Designing a minibinder against a DUF5666 domain-containing protein

The target is a DUF5666 domain-containing protein from a Verrucomicrobiota bacterium.

Target sequence: MVAPLAFAQTKKTKVQQTTATQPAATTATATSSIAGTVRKYEPGKTMLIDSTQGALSFALGADARIVDNAGNAVTSPLKPGERVRVYYAGTNQNRTVARLVVED

Starting binder sequence: DNTDILIAVAALANMVFDGDISPEEAVRIFDAWAEANGLPMSSRVFKRSRLFLIRLAEAAEYYRKRGDREGFARTQSRIIDEMIRFLDAAAAQ

Predicted structure:
Amino acid sequence: MVAPLAFAQTKKTKVQQTTATQPAATTATATSSIAGTVRKYEPGKTMLIDSTQGALSFALGADARIVDNAGNAVTSPLKPGERVRVYYAGTNQNRTVARLVVED
Amino acid sequence: DNTDILIAVAALANMVFDGDISPEEAVRIFDAWAEANGLPMSSRVFKRSRLFLIRLAEAAEYYRKRGDREGFARTQSRIIDEMIRFLDAAAAQ
């Protein structure tokens, strides 16, 4: 019935930040992927792509790896219209990019 | 900010296409989201974004009934394009 939790989450993340010495969790081993075309890109924050599954949004953490087809780091901001393959963890509105490959 | 509004509208339309919520529920969720995020319901940005959501949700239901995800994705892309142009223009004011 109600599916607003991921959508309506506004202040929940602030409560969990109490200890500073947690080791970084490993990258998820069962990463999903999807190809699409960039519509919006805000570095270090979020990305929206058009895909065959619709317009999908992804959170971009500081540790998201953005590379080209050769595996070289891409440091310039992605432009609307660029084709990408997004490797991510999570579902629905809680997708976090682990790796993003800029195609062509 | 305006990117958050765009993402909210796109996500709600996806939920309607997936059958998780109705078009009417999507609008109610958007109204509640706007209130929770300090977007005044009297603002032009809210009112116009709500209209974009209504169009998208109706399209989502239409294509869901026909099992046509590609048709939905194309229509969503077009409407999102219009919405981006609106939001960019509003942000420049």

All structures and binding outcomes here are computed predictions, and none has been measured experimentally.

The first variant makes the replacement S77->W in helix 4 of the starting binder, our initial baseline. S77 hydrogen bonds to target R39 and D50. Predicted binding is impaired. The variant has no reliable pose, probably because tryptophan is too bulky for a polar spot that fits serine.

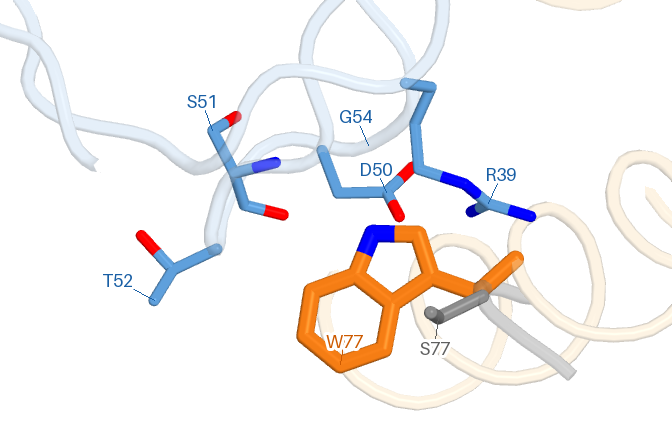
S77->W, with the old side chain gray, the new one orange, and target residues including R39 and D50 blue. Each close-up shows one of several predicted models, with close polar atoms joined by dashes; the text counts only contacts that most of the models share.

Next come D20->E in a binder loop and I80->A in helix 4, where neither original residue touches the target steadily. The predicted outcome against the baseline is a loss. No dependable pose emerges, and the old contacts do not explain why.

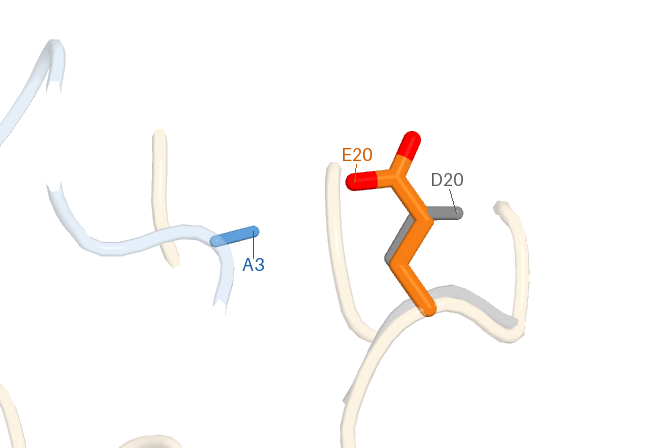
D20->E near target A3, with the variant laid onto the baseline pose.

A11->L enlarges a helix 1 residue that rests against target Q93. In the prediction, this variant looks like a step backward. It cannot be placed with confidence, which suggests that a larger hydrophobic group is a poor match for this partly polar site.

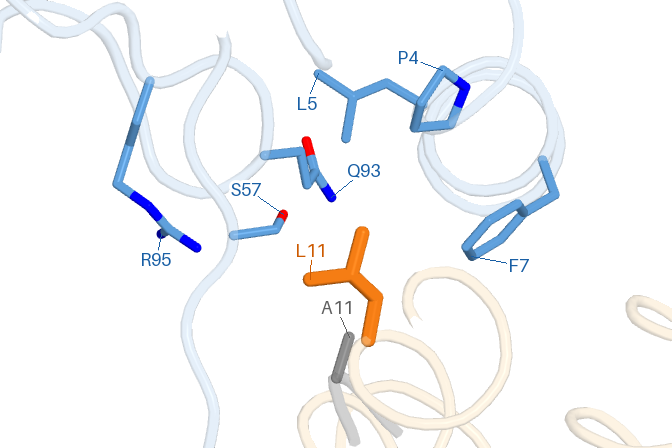
A11->L among target residues including F7, S57 and Q93.

I29->Q replaces a helix 2 isoleucine that lies against target F7. The variant shows greatly improved predicted binding and becomes the baseline. Q29 touches target F7 and A8 and hydrogen bonds to the A8 backbone. Binder M15 and D20 also reach target Q9, while binder D1 loses its salt bridge to target K45. A polar amide probably suits the exposed backbone of this target loop better than a purely hydrophobic side chain.

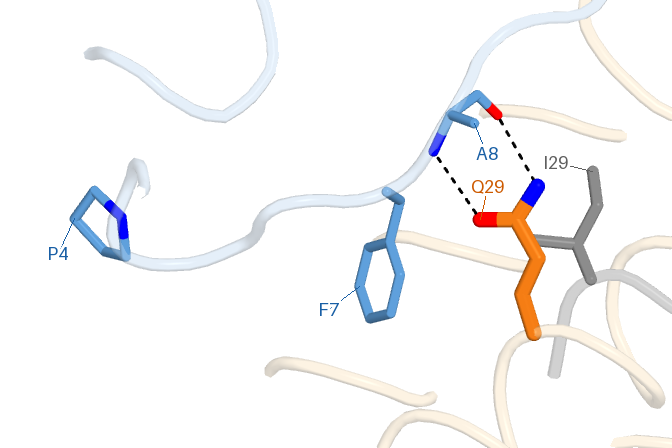
I29->Q beside target P4, F7 and A8.

L12->V and M15->F alter two helix 1 residues that contact target F7, with M15 also touching target Q9. Compared with the baseline, predicted affinity falls sharply. V12 still meets F7, but F15 keeps only Q9, and binder D20 loses its contact with that glutamine. The shorter valine or the rigid ring may fit the target loop less well.

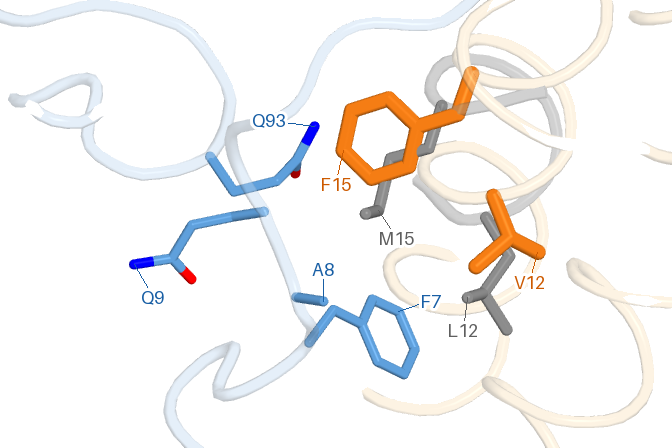
M15->F and L12->V with target F7, A8, Q9 and Q93.

D1->S changes the binder's first residue, which sits near the like charge of target E42, and A11->D changes an alanine now resting on target F7. The modelled complex is likely tighter, and both replacements enter the baseline. S1 hydrogen bonds to E42, while D11 hydrogen bonds to target S57 and touches target Q93. Binder I7 also gains target L48. Either relief of repulsion or the new polar bonds could be responsible, although binder D4 now lies close to E42.

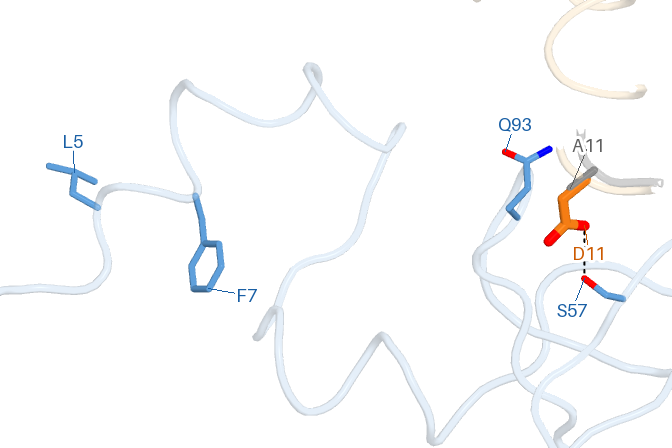
A11->D with target L5, F7, S57 and Q93.

T3->K and A10->M both lie in helix 1. T3 touches target K40 and hydrogen bonds to target E42, while A10 only grazes target L48 and A55. Predicted binding is severely impaired. The binder adopts a different pose, with K3 forming a salt bridge to target D50 near the like charge of target R39, and M10 against target K40, T46 and L48. These long side chains may not fit the original arrangement.

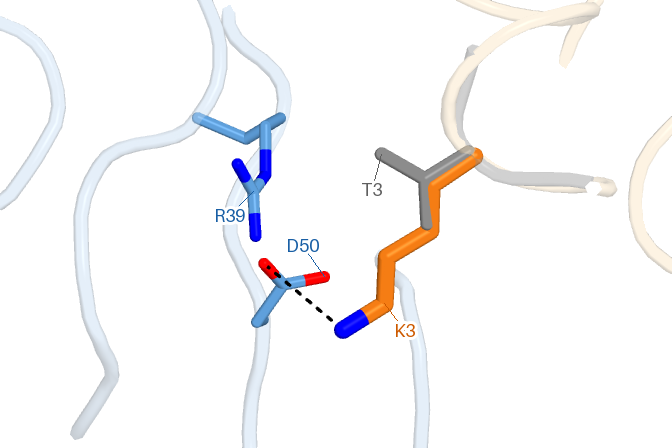
T3->K near target R39 and D50, with the baseline binder laid onto the new pose.

In helix 4, A73->S alters a residue that skims target S51 through G54, and I84->R alters one that leans on target K40. The computed outcome is a heavy loss, with no trustworthy pose. Placing arginine beside a lysine plausibly causes repulsion, though the serine's effect cannot be separated out.

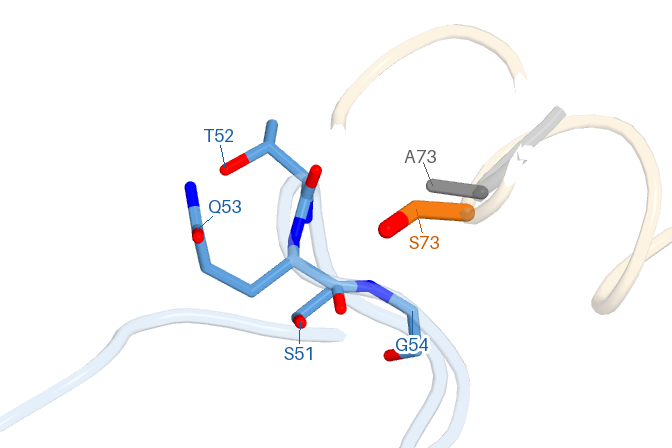
A73->S beside target S51 through G54, with the variant laid onto the baseline pose.

A10->V revisits the alanine just within reach of target L48 and A55, and N37->Y changes a helix 2 residue with no stable target contact. This variant looks like an improvement in predicted binding, and both replacements join the baseline. V10 packs against L48 and A55, while Y37 finds no steady partner. Binder L6 gains target L48 and binder I80 gains target R39, though binder S77 loses its bond to target D50. Valine plausibly fills a small hydrophobic gap over the target's strands, but it is not tested alone.

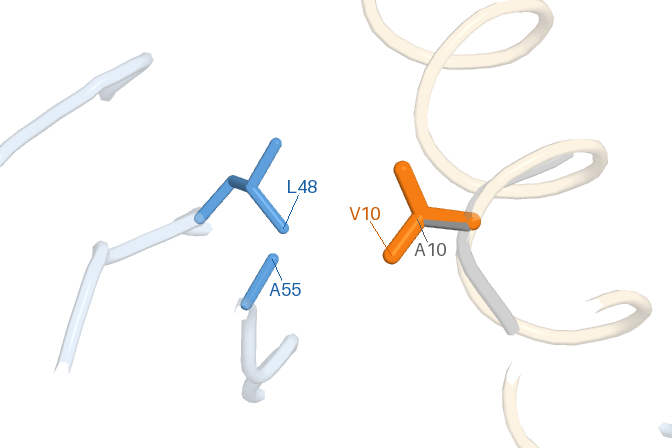
A10->V with target L48 and A55, with the earlier binder laid onto the new pose.

D11->Y comes with D88->P in helix 4. D11 touches target F7 and Q93 and bonds to target S57, and D88 forms a salt bridge with target K40. The variant shows greatly reduced predicted binding and has no reliable pose. Both acidic groups are gone, tyrosine may crowd its site, and proline may disturb the helix.

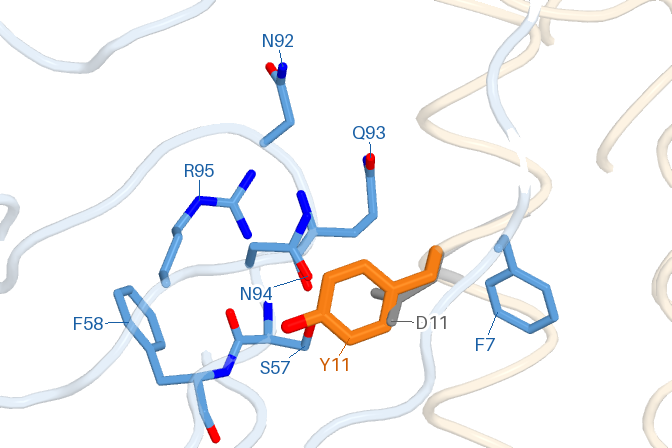
D11->Y near target F7, S57 and Q93, with the variant laid onto the baseline pose.

I21->T changes a binder loop residue that brushes target A8 and T10. Predicted affinity is essentially unchanged, and the baseline keeps I21. T21 makes no lasting contact, so the original light touch probably contributes little.

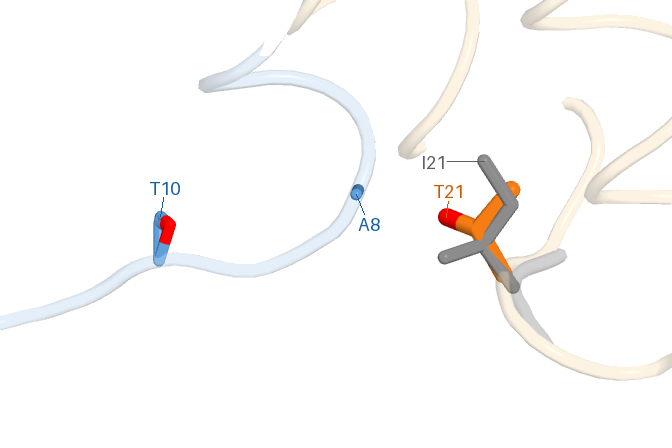
I21->T near target A8 and T10.

T3->K is now paired with G19->D. T3 contacts target K40 and bonds to target E42, while G19, in a binder loop, scarcely reaches target K11. The modelled complex is likely much looser. D19 gains a salt bridge to K11, and K3 still touches K40 and E42, but binder positions 1 and 3 both lose their hydrogen bonds to E42. Binder D4 also loses a salt bridge to target K45. One new charge pair apparently cannot make up for disrupting this polar network.

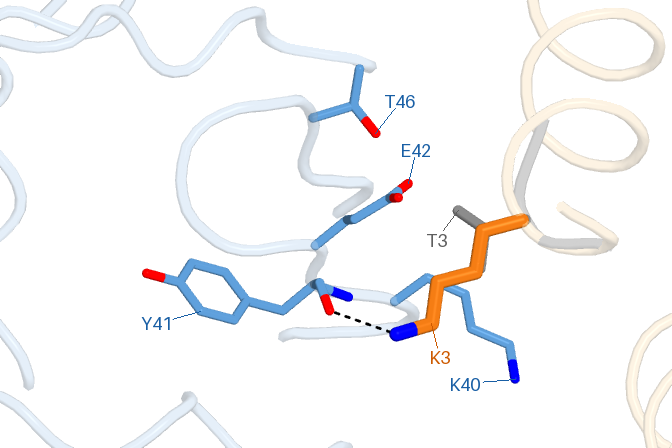
T3->K with target K40, Y41, E42 and T46.

I7->V shortens a helix 1 residue lying across target T46, L48 and S57, and D20->S changes one that makes a backbone hydrogen bond with target T10. Predicted binding is preserved, and the baseline stays. V7 retains only S57, and S20 has no steady contact, suggesting that the lost interactions are dispensable here.

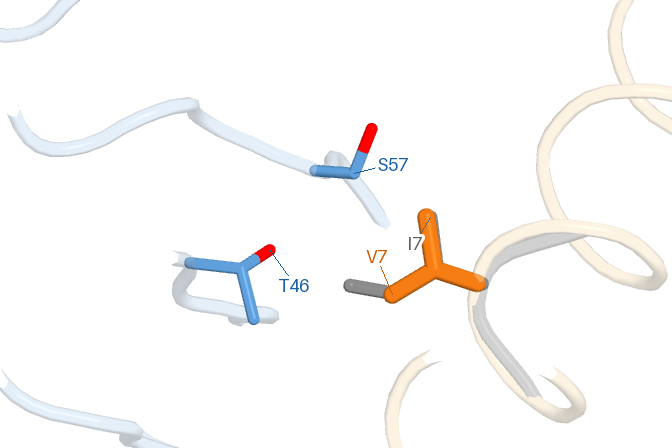
I7->V with target T46 and S57, with the baseline binder laid onto the new pose.

D18->W changes a helix 1 residue that grazes target V15, N92 and Q93. Alongside it, R69->Y replaces a helix 4 arginine that touches target Q53 and bonds to its backbone. The predicted outcome is a large loss. W18 settles against N92, but Y69 makes no steady contact, and binder I7 loses target L48. Losing the arginine's long reach and hydrogen bond is one plausible cause.

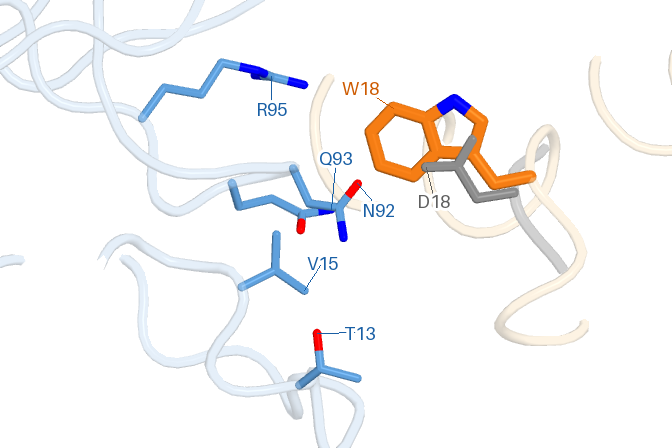
D18->W among target residues including V15, N92 and Q93.

I80->L reshapes the binder side chain resting on target R39. In the prediction this looks like a wash, so I80 stays. L80 keeps the contact, while gains elsewhere, such as binder Y37 on target V2, accompany losses, such as binder I7 on target L48. Either isomer seems able to cover the arginine's hydrocarbon stem.

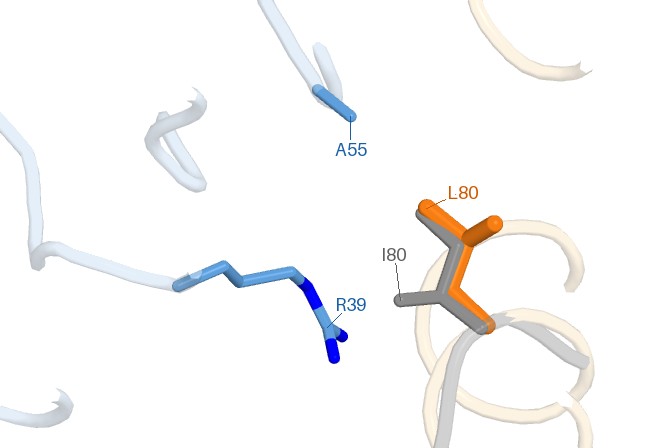
I80->L with target R39 and A55.

W33->Y alters a helix 2 ring that lies against target L5 and F7, and I80->T alters the isoleucine on target R39. The variant shows reduced predicted binding. Y33 keeps both partners, but T80 loses R39, and binder S77 loses its backbone hydrogen bond with that arginine. Threonine may be too small and polar here, though the smaller ring at position 33 could also matter.

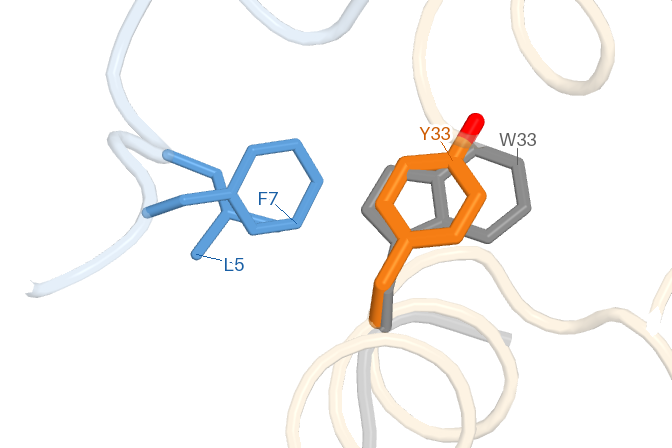
W33->Y with target L5 and F7.

D20->E returns with Q76->H in helix 4. D20 has its backbone bond with target T10, while Q76 touches target A55 and bonds to its backbone. Compared with the baseline, predicted affinity drops steeply. H76 keeps both interactions with A55, yet the pose shifts, E20 merely brushes target N92, and binder S77 and I80 lose target R39. S77 bonds to target D50 instead. The weakened hold on R39 may explain the drop, and either replacement could cause it.

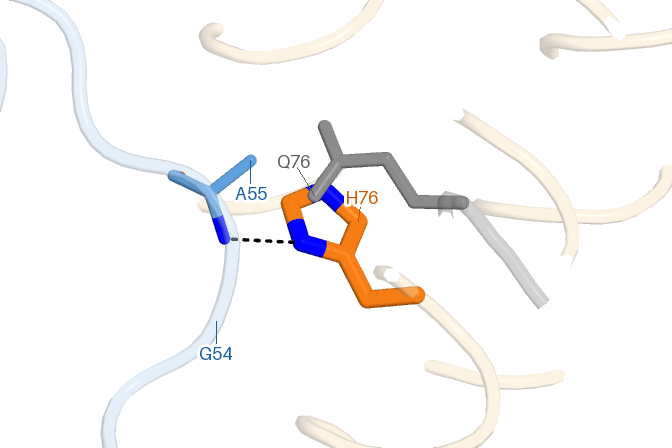
Q76->H beside target G54 and A55.

I7->Y and I84->Y introduce rings where binder I7 meets target T46, L48 and S57 and binder I84 meets target K40. The complex is predicted to be far looser. No convincing pose is found, perhaps because tyrosine is too large where the helices lie against the target's strands.

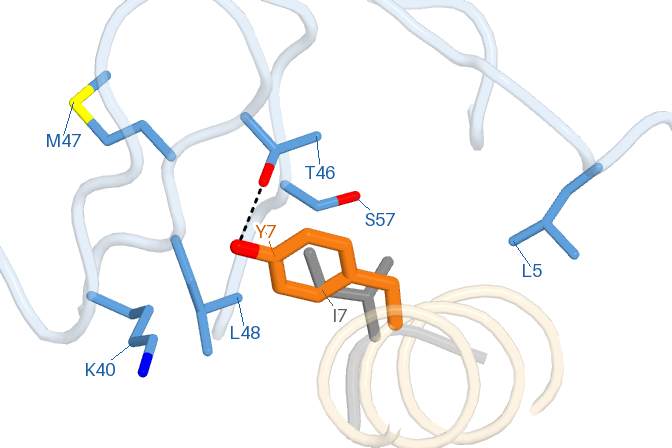
I7->Y among target residues including T46, L48 and S57.

M15->G removes a binder side chain touching target F7, Q9 and Q93, and Q29->N shortens the one that touches target F7 and bonds to the target A8 backbone. Predicted binding is preserved, and neither replacement is kept. G15 hardly reaches Q93, and N29 retains only F7. The contacts do not explain this tolerance, but it suggests that polarity at position 29 may matter more than that particular hydrogen bond.

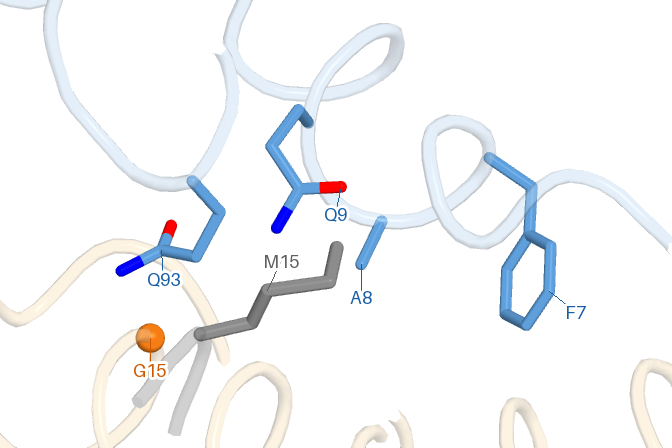
M15->G with target F7, A8, Q9 and Q93.

The best design overall carries D1->S, A10->V, A11->D, I29->Q and N37->Y. Its interface is modelled with confidence, and its predicted binding is far better than that of the starting binder.

Final binder sequence: SNTDILIAVVDLANMVFDGDISPEEAVRQFDAWAEAYGLPMSSRVFKRSRLFLIRLAEAAEYYRKRGDREGFARTQSRIIDEMIRFLDAAAAQ

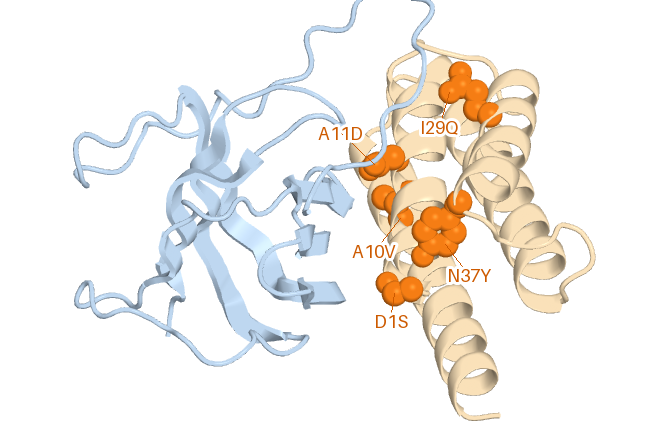
The whole final complex, with the target pale blue, the binder pale orange, and side chains that differ from the start as orange spheres.

The predictions favor a binder that lays compact side chains from helices 1 and 4 against the target's strands. Small hydroxyl residues at binder positions 1 and 3 bond to target E42. Aliphatic residues at 6, 7 and 10 cover target L48, aspartate at 11 bonds to target S57, and amides at 14 and 76 bond to the backbone of target A55. Around target F7, the favored binder offers leucine at 12, an amide at 29 and tryptophan at 33.

Along helix 4, the predictions favor keeping binder R69 on target Q53 and meeting each of two basic target residues with both an aliphatic side chain and an acid. Binder I80 and D81, helped by S77, hold target R39, while binder I84 and D88 hold target K40.

The changes to avoid are lysine at binder position 3, large hydrophobic residues at 11 and tryptophan at 77. Paired replacements also argue, less directly, against aromatic rings at 7, 15, 69 or 84, arginine at 84, glutamate at 20, small residues at 80 and proline at 88. An added contact is not expected to help if it unsettles the pose or the polar bonds already in place.